Scientist: The target is a GGDEF domain-containing protein from Halomonas.

Target sequence: MGNRSALHQDVAAYSGRSIGLILVDIDFFKQYNDALGHPEGDRLLRLLANLLGDALGAEATLYRLGGDEFAALLPCPTDQALTQYCEALQVELEAAQFSHPAHPDNKDVTLSIGGARFVADANSFAMAYEAADKALYQVKTAGRDGWQVTASA

Starting binder: DELADFERAFRRDARLVRRAIRRLFAIIRAAGDISPEEFRRKFRRQVRIVKRHLRILFGFAQDIEEVRRR

In silico complex, binder last:
């Protein structure tokens, strides 16, 4: 799984294509680690990486940006396709029912997800990242456990 | 190019639908091992998952049809 540098570099491989960026945070991951220990936190990270790959498909490239943050790049011809990818991810997470014994809302593991679609070029990634990050922030402030995408222009 | 992207998305979600239906049948096979209330809860939940993935699948099918019409 790539890192932030790999994410930035890999956008060049999509040059001229319409692609989606999906940012994913694990809700209350600190509380998960505090309750279960870091080895169980690492196991959850591996389970979520597998879920992301399975839900988004072989065309998606996955990245780990931090301790509780993932990203995906994938072909994304329309805004509707981006929403469908985020929905598929949310459905698969709900189906998986990964236990979170310290979730403040008494839920299984939940994710906050933000997405943006853009035409890949050397200069467009930074704006797309800001848009996806803004959408992610809005999910987190609205109560987590969900997804939003930023509308194109 | 655009058609190929939609076709791959369609195939991906078709795989997820097949898996969701497989899980639905597993719940049916295990019905005798759980209470009627637990069965109804699991069954209804899994049907909802199948429906959500079918809705996604039909969205991509419409995209494919629209692209081929151009």
């Amino acid at each position: 799984m790539g890192n932030r540098s790999a994410l930035h570099q890999d956008v060049a491989a999509y040059s001229g294509r319409s692609i989606g960026l999906i940012l994913v945070d694990i809700d209350f991951f600190k509380q998960y680690n505090d309750a279960l220990g870091h080895p169980e936190g690492d196991r959850l990270l591996r389970l979520l990486a597998n879920l992301l790959g399975d839900a988004l498909g072989a065309e998606a490239t996955l990245y780990r940006l931090g301790g509780d943050e993932f990203a995906a790049l994938l072909p994304c011809p329309t805004d509707q396709a981006l929403t469908q990818y985020c929905e598929a991810l949310q459905v698969e997470l709900e189906a998986a029912q990964f236990s979170h014994p310290a979730h403040p809302d008494n839920k299984d593991v939940t994710l906050s997800i933000g997405g943006a679609r853009f035409v890949a070029d050397a200069n467009s990634f930074a704006m797309a990242y800001e848009a996806a990050d803004k959408a992610l922030y809005q999910v987190k402030t609205a109560g987590r456990d969900g997804w939003q995408v930023t509308a194109s222009a | 190019d655009e058609l190929a992207d939609f076709e791959r998305a369609f195939r991906r979600d078709a795989r997820l639908v097949r898996r969701a239906i497989r899980r639905l049948f597993a719940i049916i096979r295990a019905a005798g091992d759980i209470s009627p209330e637990e069965f109804r809860r699991k069954f209804r939940r899994q049907v909802r998952i199948v429906k959500r993935h079918l809705r996604i699948l039909f969205g991509f099918a419409q995209d494919i049809e629209e692209v081929r019409r151009r």

Colleague: All the structures and outcomes here are computed predictions, not laboratory measurements.

Scientist: What does R45Y do, in the binder's second helix?

Colleague: It ranks far lower than the starting design. R45 hydrogen-bonds to the backbone of target E94 and rests against Q97. With tyrosine, the binder has no reliable predicted placement, so perhaps the rigid ring fits poorly here.

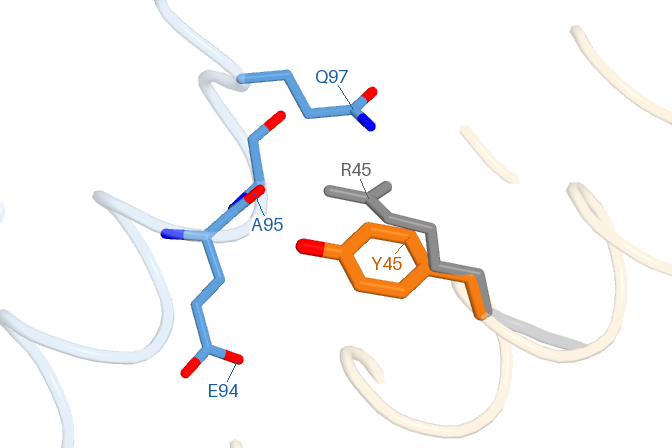
R45Y overlaid on the earlier pose, with the old side chain gray, the new one orange and target E94, A95 and Q97 blue. Each close-up shows one of several predicted models, with close polar atoms joined by dashes; some don't hold up in repeat predictions, and the text doesn't count them.

Scientist: And R19W, in the first helix?

Colleague: That mutant comes out far behind. R19 forms salt bridges with target D54 and E92. Tryptophan brings bulk but no charge to pair with them, which may be why the docking becomes uncertain.

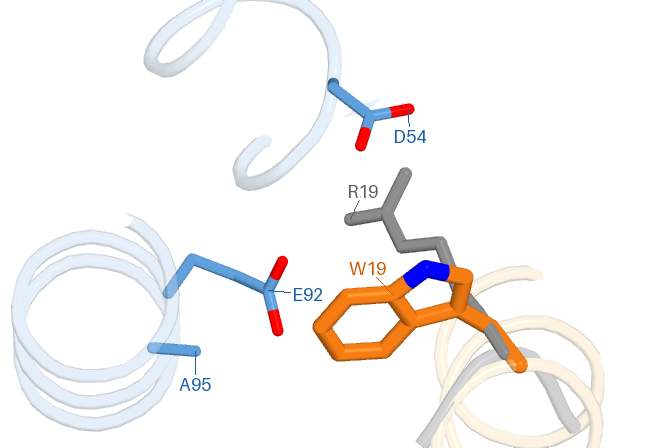
R19W overlaid on the earlier pose, with target D54, E92 and A95.

Scientist: What about R48K, in the second helix?

Colleague: It ranks about level, so the starting design stays. Neither side chain touches the target consistently, and lysine preserves the positive charge and flexibility.

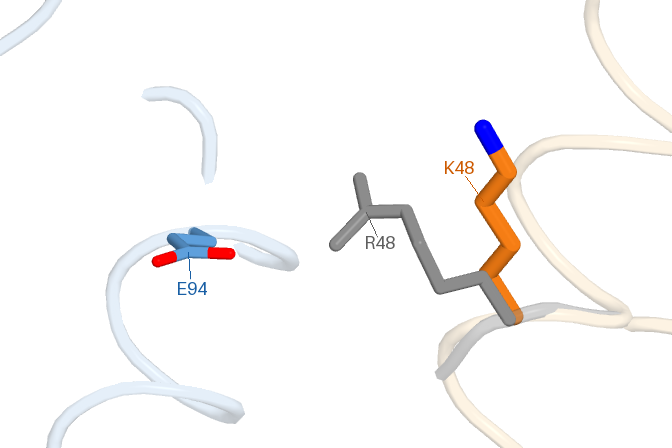
R48K with target E94.

Scientist: And R48H?

Colleague: It ranks far lower, with no dependable binding arrangement. The contacts don't explain this, since R48 has no lasting ones. Histidine is shorter and mostly neutral, so losing positive charge near target E94 is one possibility.

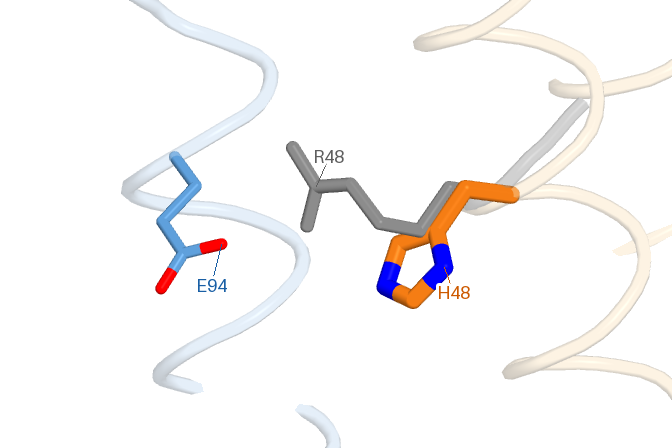
R48H overlaid on the earlier pose, with target E94.

Scientist: How does R52L fare, a turn farther along?

Colleague: It is predicted to bind much more weakly. R52 pairs with target E87 and E94 while lying against V91. Leucine could offer a nonpolar surface to the valine but cannot pair with the glutamates, a likely reason the complex becomes uncertain.

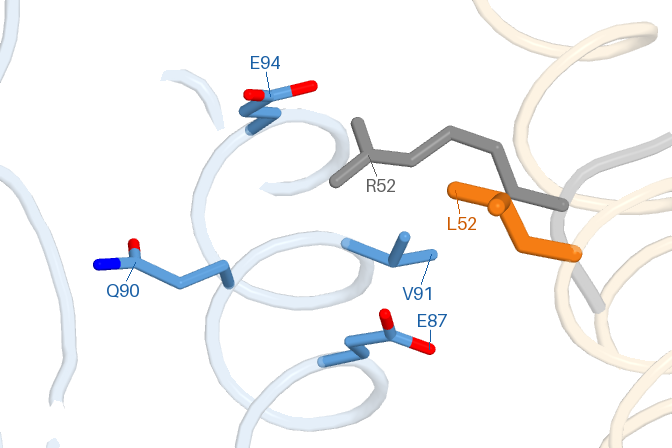
R52L with target E87, Q90, V91 and E94.

Scientist: What happens with I56V, on the same helix?

Colleague: It ranks lower. I56 nestles against target Q84, E87 and A88. Valine, one carbon smaller, still meets Q84 and E87 but loses A88, suggesting that isoleucine's extra reach matters.

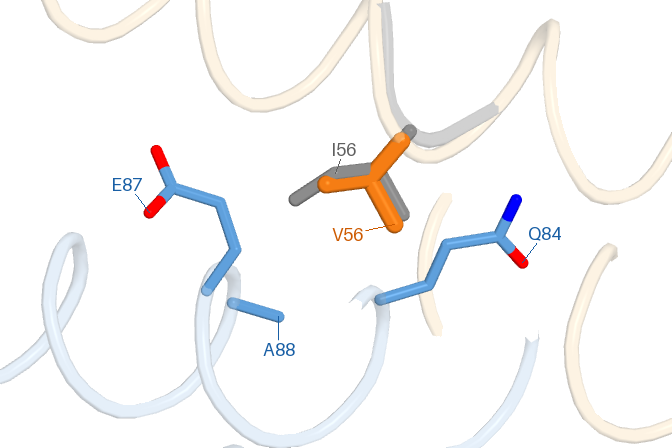
I56V with target Q84, E87 and A88.

Scientist: And I27V, in the first helix?

Colleague: The ranking is essentially unchanged. Neither residue makes lasting contact with the target. Binder R23 gains a salt bridge to target E92, without evident benefit, and the substitution is not kept.

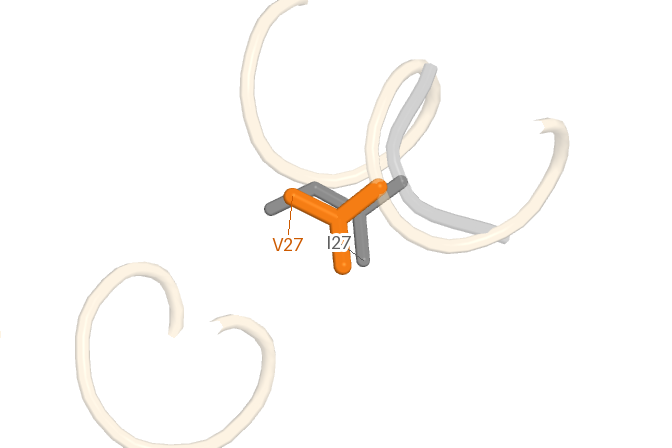
I27V, with no target residue close enough to draw.

Scientist: What does R48Y give?

Colleague: It falls far behind, and the binder's placement is unreliable. Histidine and tyrosine both fare badly where lysine is tolerated, so I infer a preference for a flexible, positive side chain, though no direct contact establishes why.

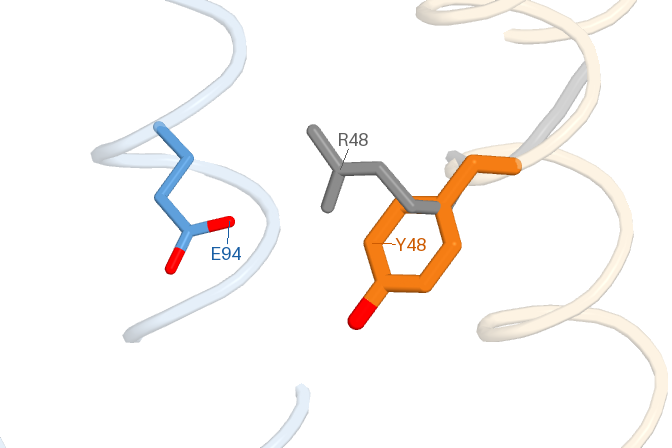
R48Y overlaid on the earlier pose, with target E94.

Scientist: How about I56Y?

Colleague: It ranks far lower. Isoleucine's fit against target Q84, E87 and A88 gives way to an uncertain complex. Valine seems too small and tyrosine perhaps too large, pointing to a spot with narrow size requirements.

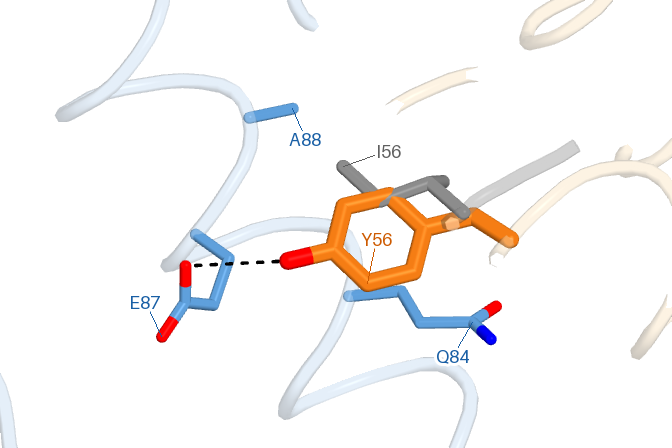
I56Y with target Q84, E87 and A88.

Scientist: And R19L?

Colleague: Predicted binding is much weaker. The salt bridges to target D54 and E92 disappear, and leucine finds no regular partner. Since tryptophan also does poorly, the missing charge is a likelier explanation than bulk alone.

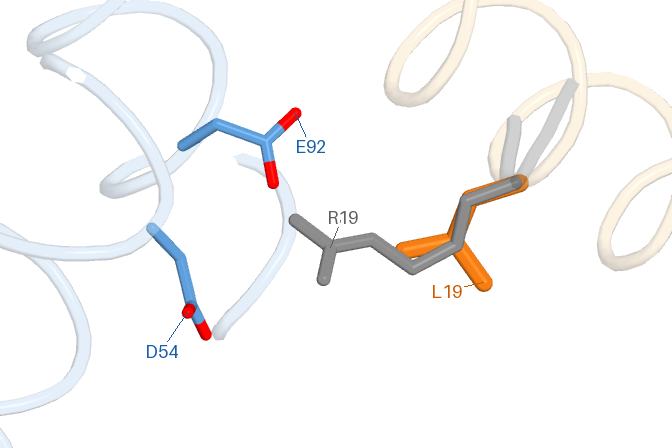
R19L with target D54 and E92.

Scientist: What does H53Y do, in the second helix?

Colleague: That mutant comes out far behind. H53 sits against target A88, V91 and E92 and hydrogen-bonds to E92. Tyrosine leaves the docking unresolved, possibly because its longer side chain cannot reproduce that combination of fit and bonding.

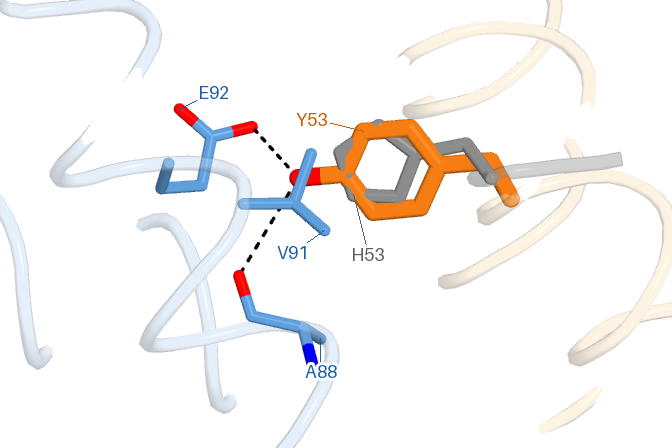
H53Y with target A88, V91 and E92.

Scientist: And I49L, a turn earlier?

Colleague: It ranks about the same and is not carried forward. Leucine covers target V91 and A95 just as isoleucine does, so either seems to suit this nonpolar patch. Elsewhere, binder R12 gains a hydrogen bond to the backbone of target L56, and binder R23 a salt bridge to target E92, with no clear payoff.

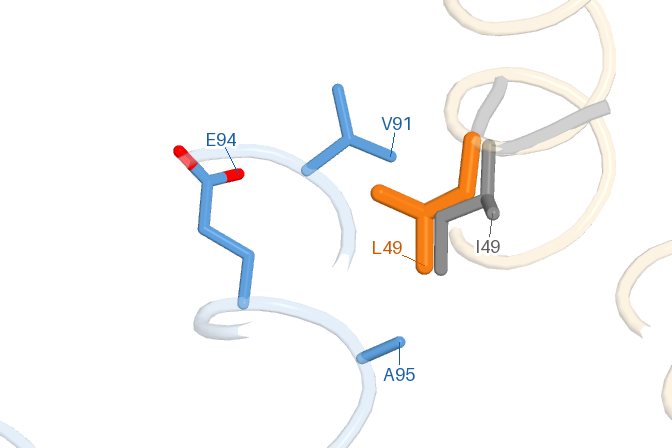
I49L with target V91, E94 and A95.

Scientist: What about E2P, at the start of the first helix?

Colleague: It ranks far lower. E2 leans on target P77, whereas the proline mutant has no trustworthy placement. Proline removes a charge and constrains the backbone, but it is often tolerated at helix starts, and this contact alone doesn't explain the drop.

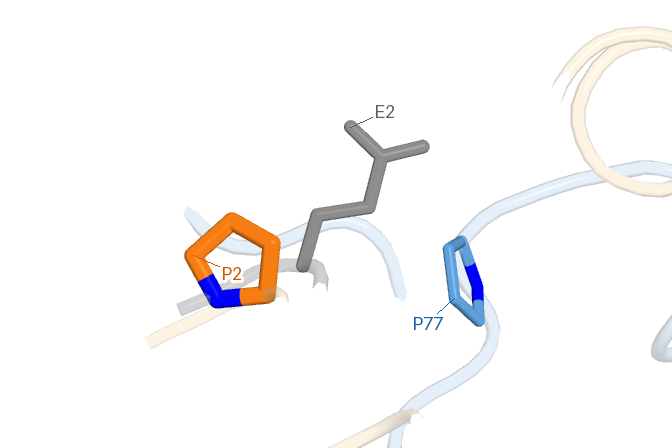
E2P overlaid on the earlier pose, with target P77.

Scientist: How does D63M fare, late in the second helix?

Colleague: It is predicted to bind more tightly and becomes the best design so far. Aspartate only grazes target Q84, while methionine settles against Q80 and A81. Its longer, flexible, nonpolar side chain probably covers that surface better. The backbone of binder I56 also gains a hydrogen bond to target Q84.

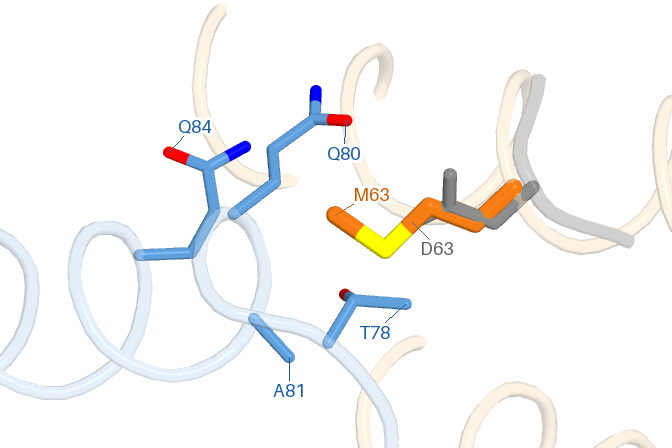
D63M with target T78, Q80, A81 and Q84.

Scientist: And adding G59A, a turn earlier?

Colleague: It comes out ahead of D63M alone, making D63M+G59A the best design so far. Glycine only brushes target Q80 and Q84, whereas alanine's methyl group rests on Q84. Alanine also favors helices, and either effect could help. The gain comes despite losing the hydrogen bond from binder I56's backbone to target Q84.

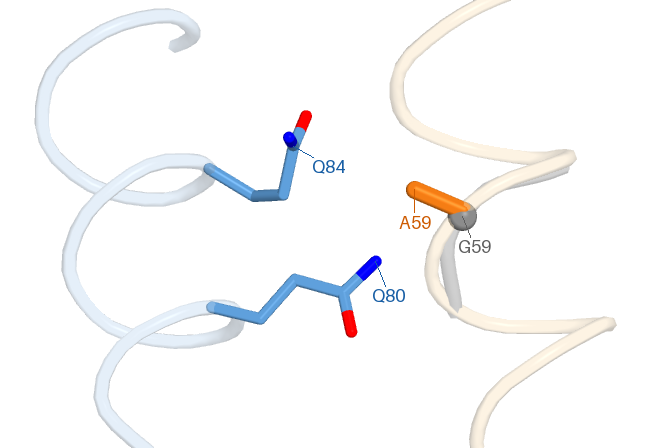
G59A with target Q80 and Q84.

Scientist: What does R55E do in that design's second helix?

Colleague: It ranks about level with the best design so far and is not kept. Neither residue engages the target consistently, which may be why reversing the charge is tolerated.

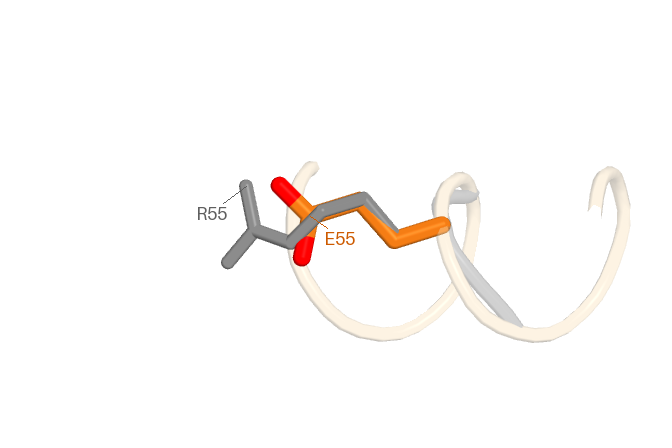
R55E, with no target residue close enough to draw.

Scientist: And R45N?

Colleague: It makes little difference to the ranking and is not kept either. Asparagine loses the hydrogen bond to target E94's backbone and only skims Q97. Meanwhile, binder R48 gains a salt bridge to target E94, and binder I49 a contact with target V91, which may compensate. So R45's bond looks dispensable here, and tyrosine's poor showing may reflect its ring, although that substitution is made in the starting design.

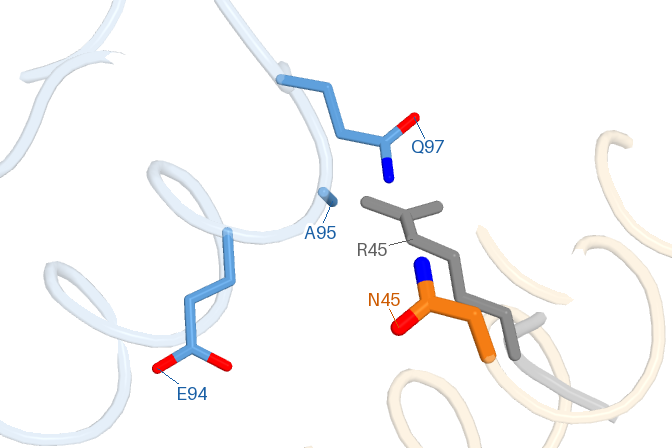
R45N with target E94, A95 and Q97.

Scientist: Which design is best overall?

Colleague: G59A+D63M, which ranks far higher than the start and has a confidently predicted interface.

Final binder: DELADFERAFRRDARLVRRAIRRLFAIIRAAGDISPEEFRRKFRRQVRIVKRHLRILFAFAQMIEEVRRR

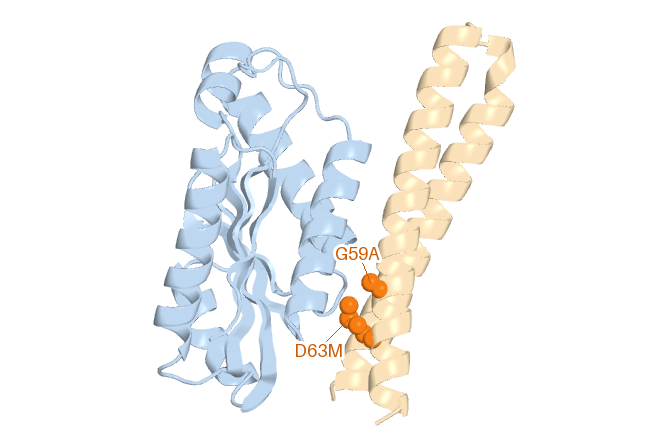
The final complex, with the target pale blue, the binder pale orange and the changed side chains A59 and M63 as orange spheres.

Scientist: What does this target want from a binder?

Colleague: The predictions favor positive side chains facing its acidic residues: binder R19 against target D54 and E92, and binder R52 against target E87 and E94. Binder position 48 does best with arginine or lysine, even without a lasting contact.

Along the second helix, they favor closely fitted side chains: isoleucine or leucine at 49 by target A95, histidine at 53 bonding to target E92, and isoleucine at 56 against target A88. The gains come from adding nonpolar contact, with binder A59 on target Q84 and binder M63 on target Q80 and A81.

Other contacts persist but are never varied, so their importance is unknown. They include binder D5 with target R17, binder R8 with target E59, and binder R12 and F60 with target Y85.

The predictions argue against removing the charge at binder 19, 48 or 52, shrinking 56, placing proline at 2, or introducing bulky aromatic rings at 19, 45, 48, 53 or 56.